The target is the murein DD-endopeptidase MepH from Candidatus Nitrotoga sp. 1052.

Target sequence: MSEVLIKALSLTGTQYKYGGTSPETGFDCSGFVRYVFKQASSLTLPHSALAISQIGKSVPKSELQPGDLVFFKTLKTTFSHVGIYLGNNRFIHSPSKGGQVRVENMQEGYWAKHFNGGQRIEQLKVSAQQ

Starting minibinder: DKLILKKLLKILKKLYKNPNVSKEDKAKILFFIDNAEDFLRDDEADELDYEYIIAEVRRFIQYVYEKLAEAAAANQ

Computed backbone of the complex, before any changes:
Amino acid sequence: MSEVLIKALSLTGTQYKYGGTSPETGFDCSGFVRYVFKQASSLTLPHSALAISQIGKSVPKSELQPGDLVFFKTLKTTFSHVGIYLGNNRFIHSPSKGGQVRVENMQEGYWAKHFNGGQRIEQLKVSAQQ
Amino acid sequence: DKLILKKLLKILKKLYKNPNVSKEDKAKILFFIDNAEDFLRDDEADELDYEYIIAEVRRFIQYVYEKLAEAAAANQ
């Protein structure tokens, strides 16, 4: 968990790139989350916010913990945007608007209006069993 | 902001007809055309909603232009 947050924060300022999955090319929203989890926990998530929303277990907004995934509707479909919850209503993501990986607040404006749900990926402890 | 999205929609439709765009990318263009058209019909969309969808469409259009530039460079 803390390795996920440390890795995510280290990528602050990385440019947005539609279809991007690496810091060298830039990231879209799911490319950012995919990269962080691959680097921090060796888990390979799909490159799609919708597909990621189907992994792990659903978490109510009131029960979110740092490292949980948070989802928003930015296109006409639900679960079209994904970020990583940091605690205290903050999340980190790679958004199209503004063009950089950054921390934003889930209670403010657009993100509050468009929140879709949370997911917890339970793989953080190890896949020592791989 | 509605006018901006309408302009971007025209660009998407032009790109959809471009023969140098791959079949895979044309499917993505159609997805964004459908999104923009549905959004323009949404009477509940506010100004901030428009700012975010415009950003999404612009980033995608930039992606298509970059793919076209890569194809042109490969033909040198």

All structures and binding effects here are model predictions, and experiments might show something different.

The first candidate combined L48M, Y52F, R59Y and F60Y. The original binder residues touched the target's Y110 (L48), K97, Y110 and W111 (Y52), Y16 and S96 (R59), and Y18 (F60). With these introduced, what we saw was far looser predicted binding. No reliable pose emerged, so the responsible substitution could not be identified.

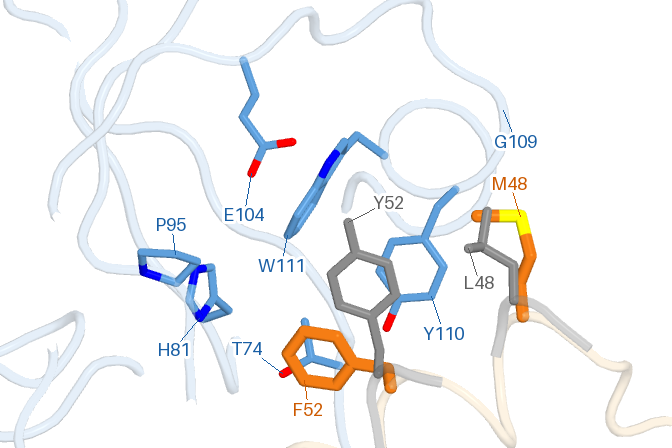
Y52F and L48M near the target's Y110 and W111, with old side chains gray, new ones orange and target residues blue. Throughout, dashed lines are the polar contacts of just the one model drawn; only those that persist from model to model count as bonds in the text.

Next came E51D and E56L. E51 formed a salt bridge with the target's K97, while E56 hydrogen-bonded to T74 and lay against L75 and S96. The pair was predicted to be highly detrimental to binding, leaving the pose uncertain. Aspartate has less reach and leucine's side chain cannot hydrogen-bond, so either might have mattered.

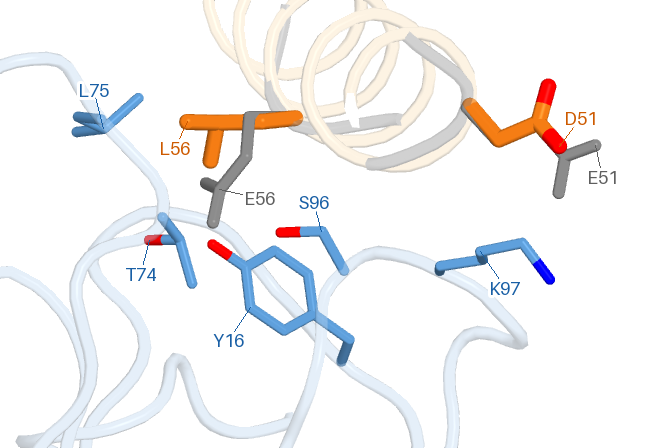
E56L and E51D, overlaid on the parent's pose, near the target's T74, S96 and K97.

F31Y, D46P, E51R and E66K replaced a phenylalanine touching the target's L75 and acids paired with its K113, K97 and K17, respectively. Upon these changes, the modeled complex formed far less readily. It had no dependable arrangement, plausibly because positive charges now faced lysines.

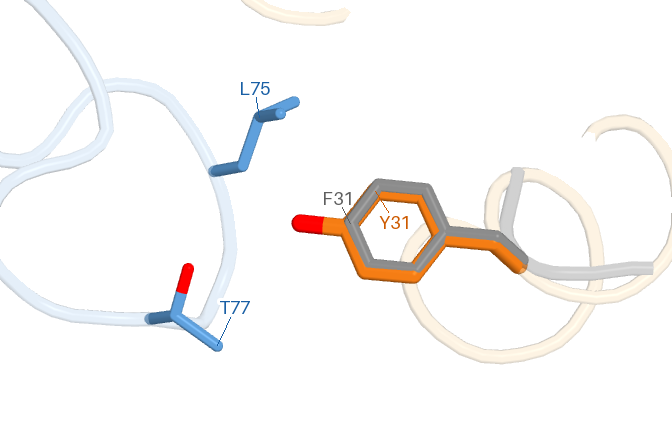
F31Y, overlaid on the parent's pose, beside the target's L75 and T77.

D49S and F60Y followed. D49 paired with the target's K113 and hydrogen-bonded to H114, and F60 rested on Y18. Modeling suggested that the binder lost much of its affinity and could not be placed reliably. Serine's missing charge or the added hydroxyl at 60 could have been responsible.

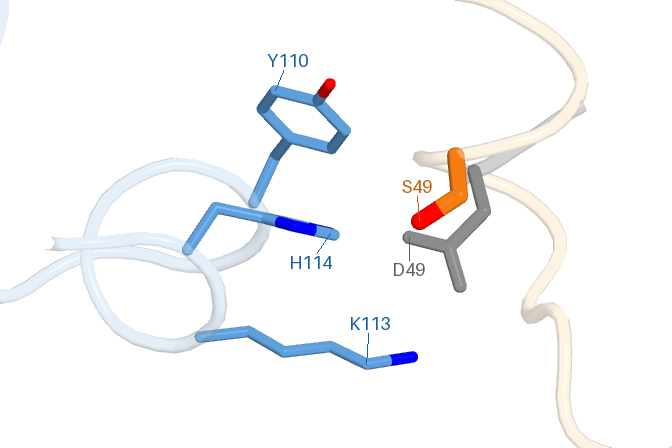
D49S, overlaid on the parent's pose, near the target's K113 and H114.

Another candidate carried K28F, F32L, D46N and I53F. K28 grazed the target's Y18, F32 sat against Y18 and L75, D46 paired with K113, and I53 brushed T74 and L75. Binding was expected to fall far below that of the parent sequence, the best design so far. The pose was unresolved, though losing a ring at 32 and a charge at 46 may have contributed.

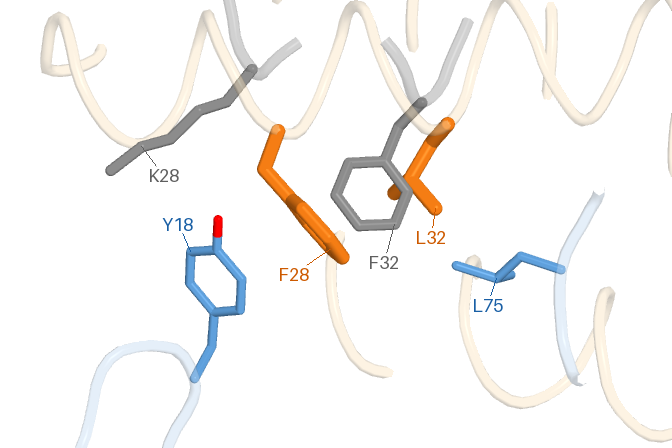
K28F and F32L near the target's Y18 and L75.

F31H, F32L, N35M and E44R came next. Both phenylalanines touched the target's L75, and F32 also met Y18. N35 contacted L75 and hydrogen-bonded to the K76 backbone, while E44 skimmed K113. Basically, the set pushed predicted binding sharply downward. No trustworthy pose remained, perhaps because the nonpolar cover over L75 had thinned.

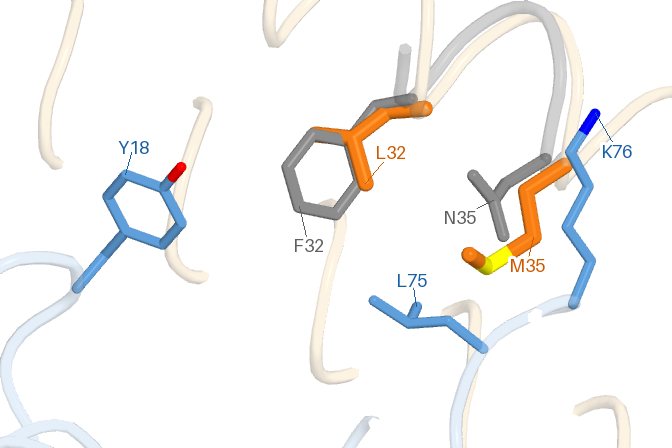
N35M and F32L, overlaid on the parent's pose, near the target's Y18, L75 and K76.

L48E, E56D, R59A and F60L altered the residues touching the target's Y110 (L48), T74, L75 and S96 (E56), Y16 and S96 (R59), and Y18 (F60). With these introduced, predicted binding held about steady, and the parent sequence stayed. E48 hydrogen-bonded to the Y110 backbone and D56 to S96. A59 still touched Y16, and both L60 and the binder's K28 met Y18. The new contacts may have offset those lost.

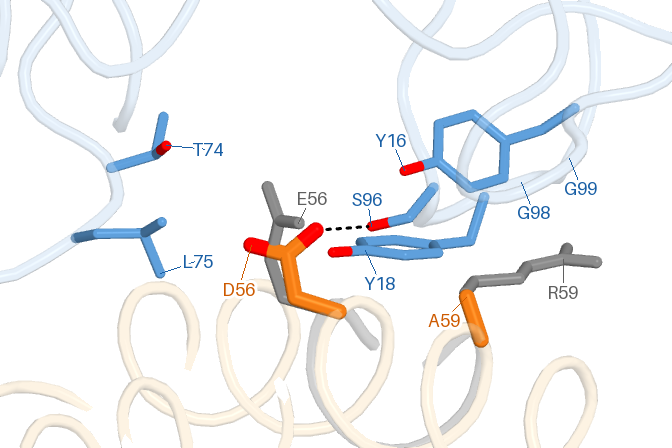
E56D and R59A near the target's Y16, T74 and S96.

In the next candidate, L48F, E51K, R59K and E66Q changed contacts with the target's Y110, K97, Y16 and S96, and K17, in that order. Applied to this binder, they were predicted to be very damaging. The pose was uncertain, possibly because the acids facing K97 and K17 were both gone.

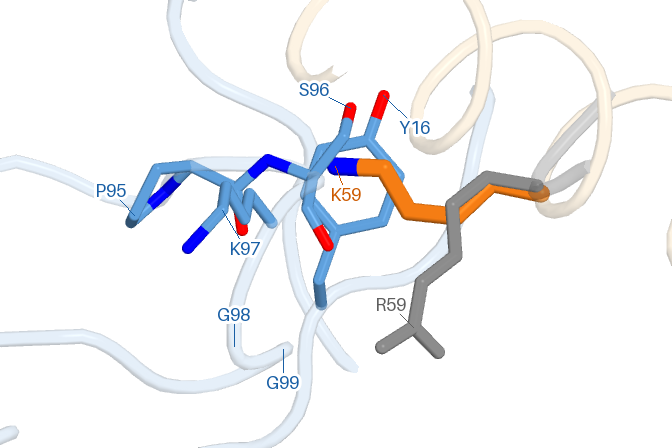
R59K, overlaid on the parent's pose, near the target's Y16 and S96.

N35Q and Y52H were tried together. N35 touched the target's L75 and bonded to the K76 backbone, while Y52 lay against K97, Y110 and W111, hydrogen-bonding to the last. Upon these substitutions, the modeled complex formed more readily, and this became the parent sequence. Q35 kept the backbone bond, and H52 kept its neighbors without the hydrogen bond. The binder's F39 now met L75 and K76, and D42 reached K76 as D38 lost its salt bridge there. Better packing around this target loop may explain the gain.

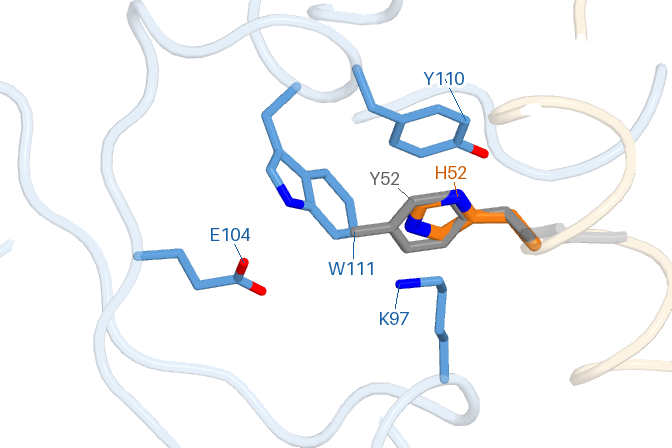
Y52H among the target's K97, Y110 and W111.

F39Q, D42Y, L48F and E51L then replaced the ring against the target's L75 and K76, the acid paired with K76, the leucine on Y110 and the acid paired with K97. Modeling suggested a large loss of affinity, with no settled pose. Removing the lysines' charge partners was a plausible cause.

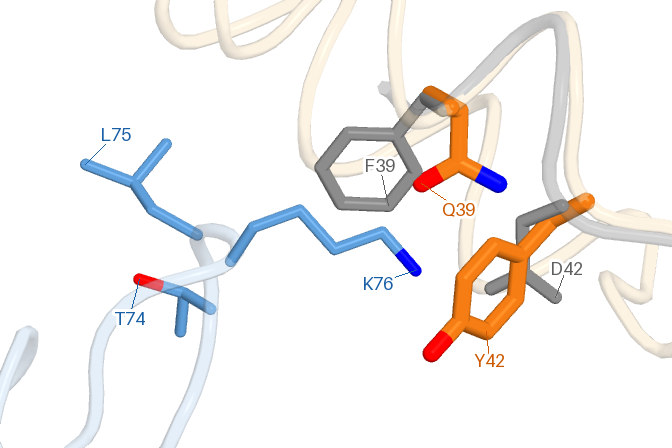
D42Y and F39Q, overlaid on the parent's pose, near the target's L75 and K76.

The following candidate combined D38A, L48E, D49E and R59Y. D38 touched the target's K76, L48 touched Y110, D49 engaged K113 and H114, and R59 met Y16 and bonded to the S96 backbone. Binding was expected to increase over the parent sequence, and all four were carried forward. A38 still touched K76, E48 added a salt bridge with K97, and E49 kept its polar contacts while settling against Y110 and H114. Y59 lay on Y16 and S96 without the hydrogen bond, and the binder's E56 traded its bond to T74 for a backbone bond with S96. The added charge pairing and packing probably helped, though no substitution was isolated.

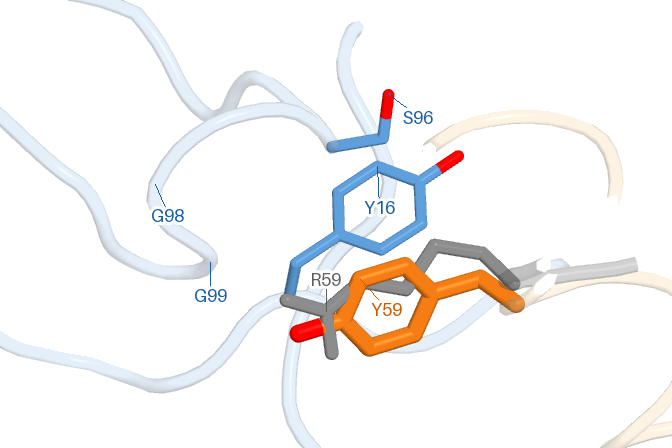
R59Y beside the target's Y16 and S96.

Next were K28R, E49D, Y59H and F60I. K28 grazed the target's Y18, E49 engaged Y110, K113 and H114, Y59 lay on Y16 and S96, and F60 on Y18. Basically, these pushed predicted binding downward. R28 and I60 touched Y18 and H59 bonded to the S96 backbone, but the binder's E56 lost its own bond to S96. D49 kept the polar contacts without the packing, suggesting that glutamate's extra length was useful.

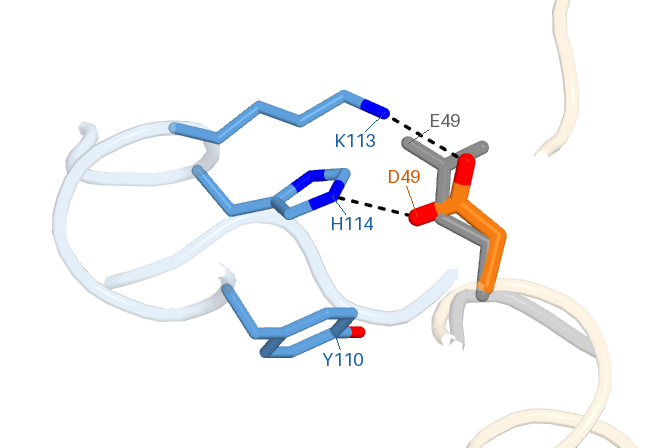
E49D near the target's Y110, K113 and H114.

K6R, A27V, E56D and Y59H followed. K6 and A27 had no lasting target contact, whereas E56 met the target's L75 and S96, and Y59 its Y16 and S96. With these introduced, we saw roughly steady predicted binding, and the parent sequence was kept. R6 and V27 stayed out of contact, while D56 and H59 both hydrogen-bonded to S96, perhaps compensating for their smaller size.

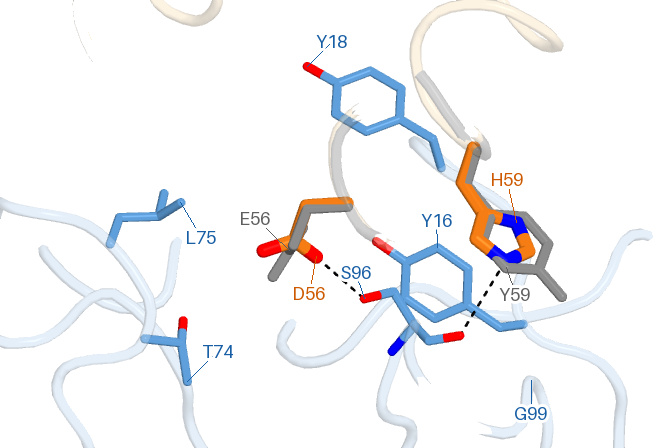
E56D and Y59H near the target's Y16, L75 and S96.

E49L and Y63L replaced the acid engaging the target's Y110, K113 and H114 and a ring resting on Y18. They were predicted to be strongly detrimental, and no credible pose was found. Leucine could supply neither the salt bridge nor the aromatic surface, which may explain the drop.

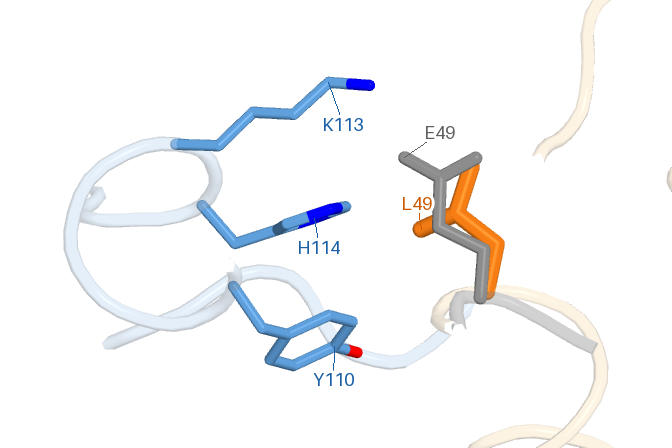
E49L, overlaid on the parent's pose, near the target's K113 and H114.

D42N, E51D, E56I and E66L changed the acids contacting the target's K76, K97, L75 and S96, and K17, respectively. Upon these substitutions, the modeled complex formed much less readily. Its arrangement was uncertain, plausibly because so much negative charge had left a lysine-rich site.

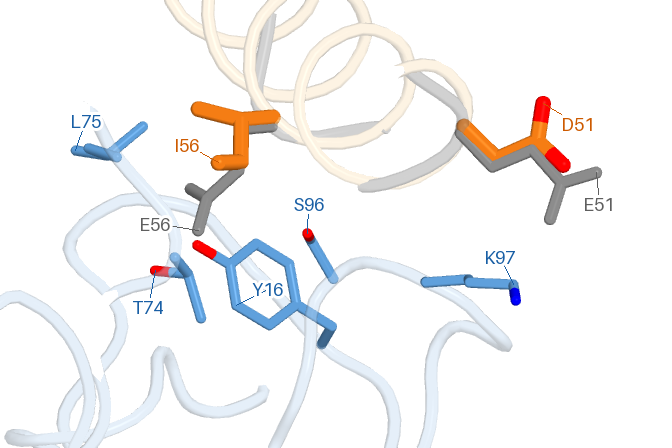
E56I and E51D, overlaid on the parent's pose, near the target's L75, S96 and K97.

K28R and Y59G replaced a lysine skimming the target's Y18 and the ring on Y16 and S96. Modeling suggested that the binder lost affinity. R28 settled against Y18, but G59 only brushed that residue and left Y16 and S96, and the binder's E56 lost its backbone bond to S96. Glycine may have cost both packing and helix stability, although K28R also accompanied the earlier loss of that bond.

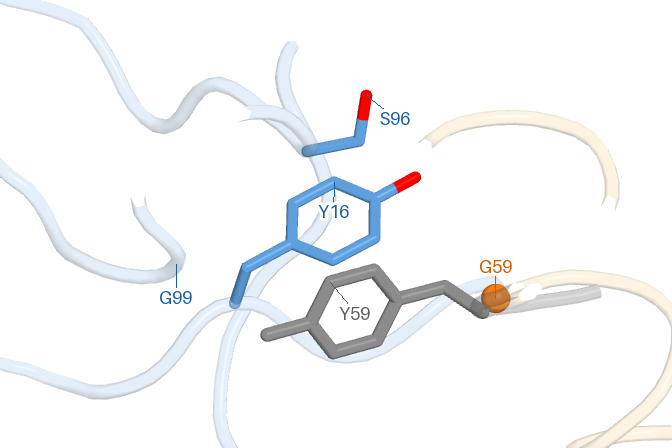
Y59G near the target's Y16 and S96.

Q35W and F60Y altered the glutamine bonded to the target's K76 backbone and the phenylalanine on Y18. Binding was expected to drop far below that of the parent sequence, with no reliable pose. Tryptophan may have been too bulky, but every candidate containing F60Y had fared similarly, making that substitution suspect too.

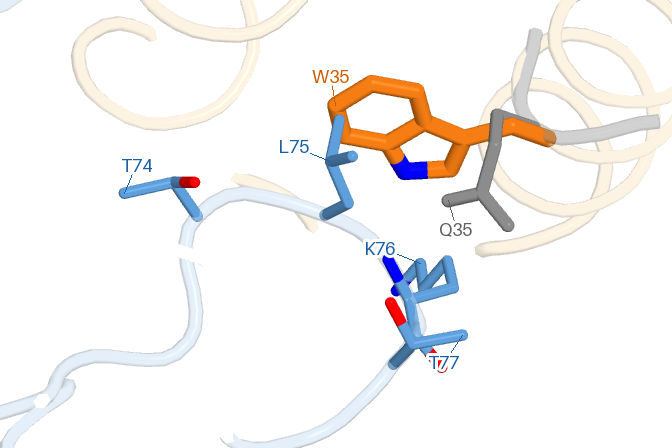
Q35W, overlaid on the parent's pose, near the target's L75 and K76.

E56N and Y59F changed the acid against the target's L75 and S96 and the tyrosine against Y16 and S96. Basically, they pushed predicted binding steeply downward, leaving the pose unresolved. Since position 59 had tolerated quite different side chains, the lost charge at 56 seemed the likelier cause.

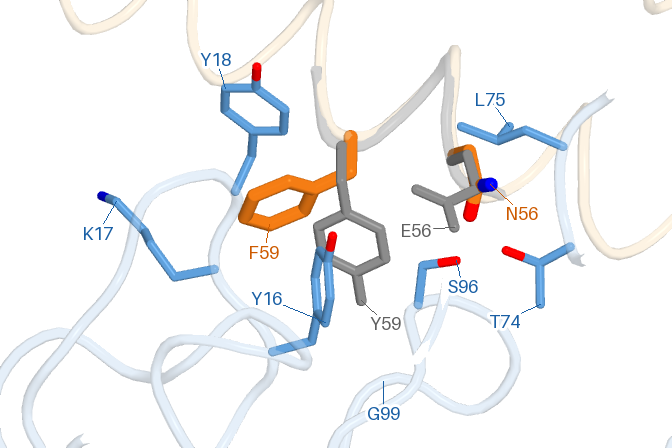
E56N and Y59F, overlaid on the parent's pose, near the target's Y16, L75 and S96.

The best design carried N35Q, D38A, L48E, D49E, Y52H and R59Y. It was predicted to bind far better than the starting minibinder, with a confidently modeled interface.

Final sequence: DKLILKKLLKILKKLYKNPNVSKEDKAKILFFIDQAEAFLRDDEADEEEYEHIIAEVRYFIQYVYEKLAEAAAANQ

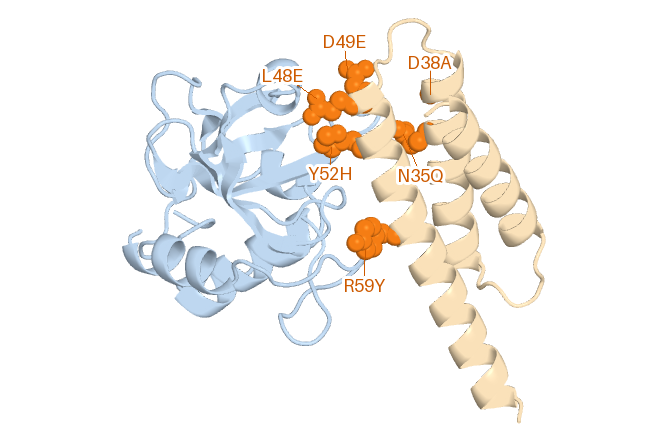
The whole final complex, with the target pale blue, the binder pale orange and side chains that differ from the start as orange spheres.

For this target, the predictions favored acids facing its lysines: binder D42 for K76, D46 and E49 for K113, E48 and E51 for K97, and E66 for K17. They also favored rings against its nonpolar surfaces, with F31 and F39 on L75, F32, F60 and Y63 on Y18, H52 against Y110 and W111, and Y59 on Y16. An amide at binder position 35 suited the target's K76 backbone, and either acid at 56 suited its S96.

The predictions argued against removing or reversing those charges, shortening E49 or E51, and using leucine at 32, tryptophan at 35, glycine at 59 or tyrosine at 60. Because substitutions always came in groups, each of these preferences remained an inference.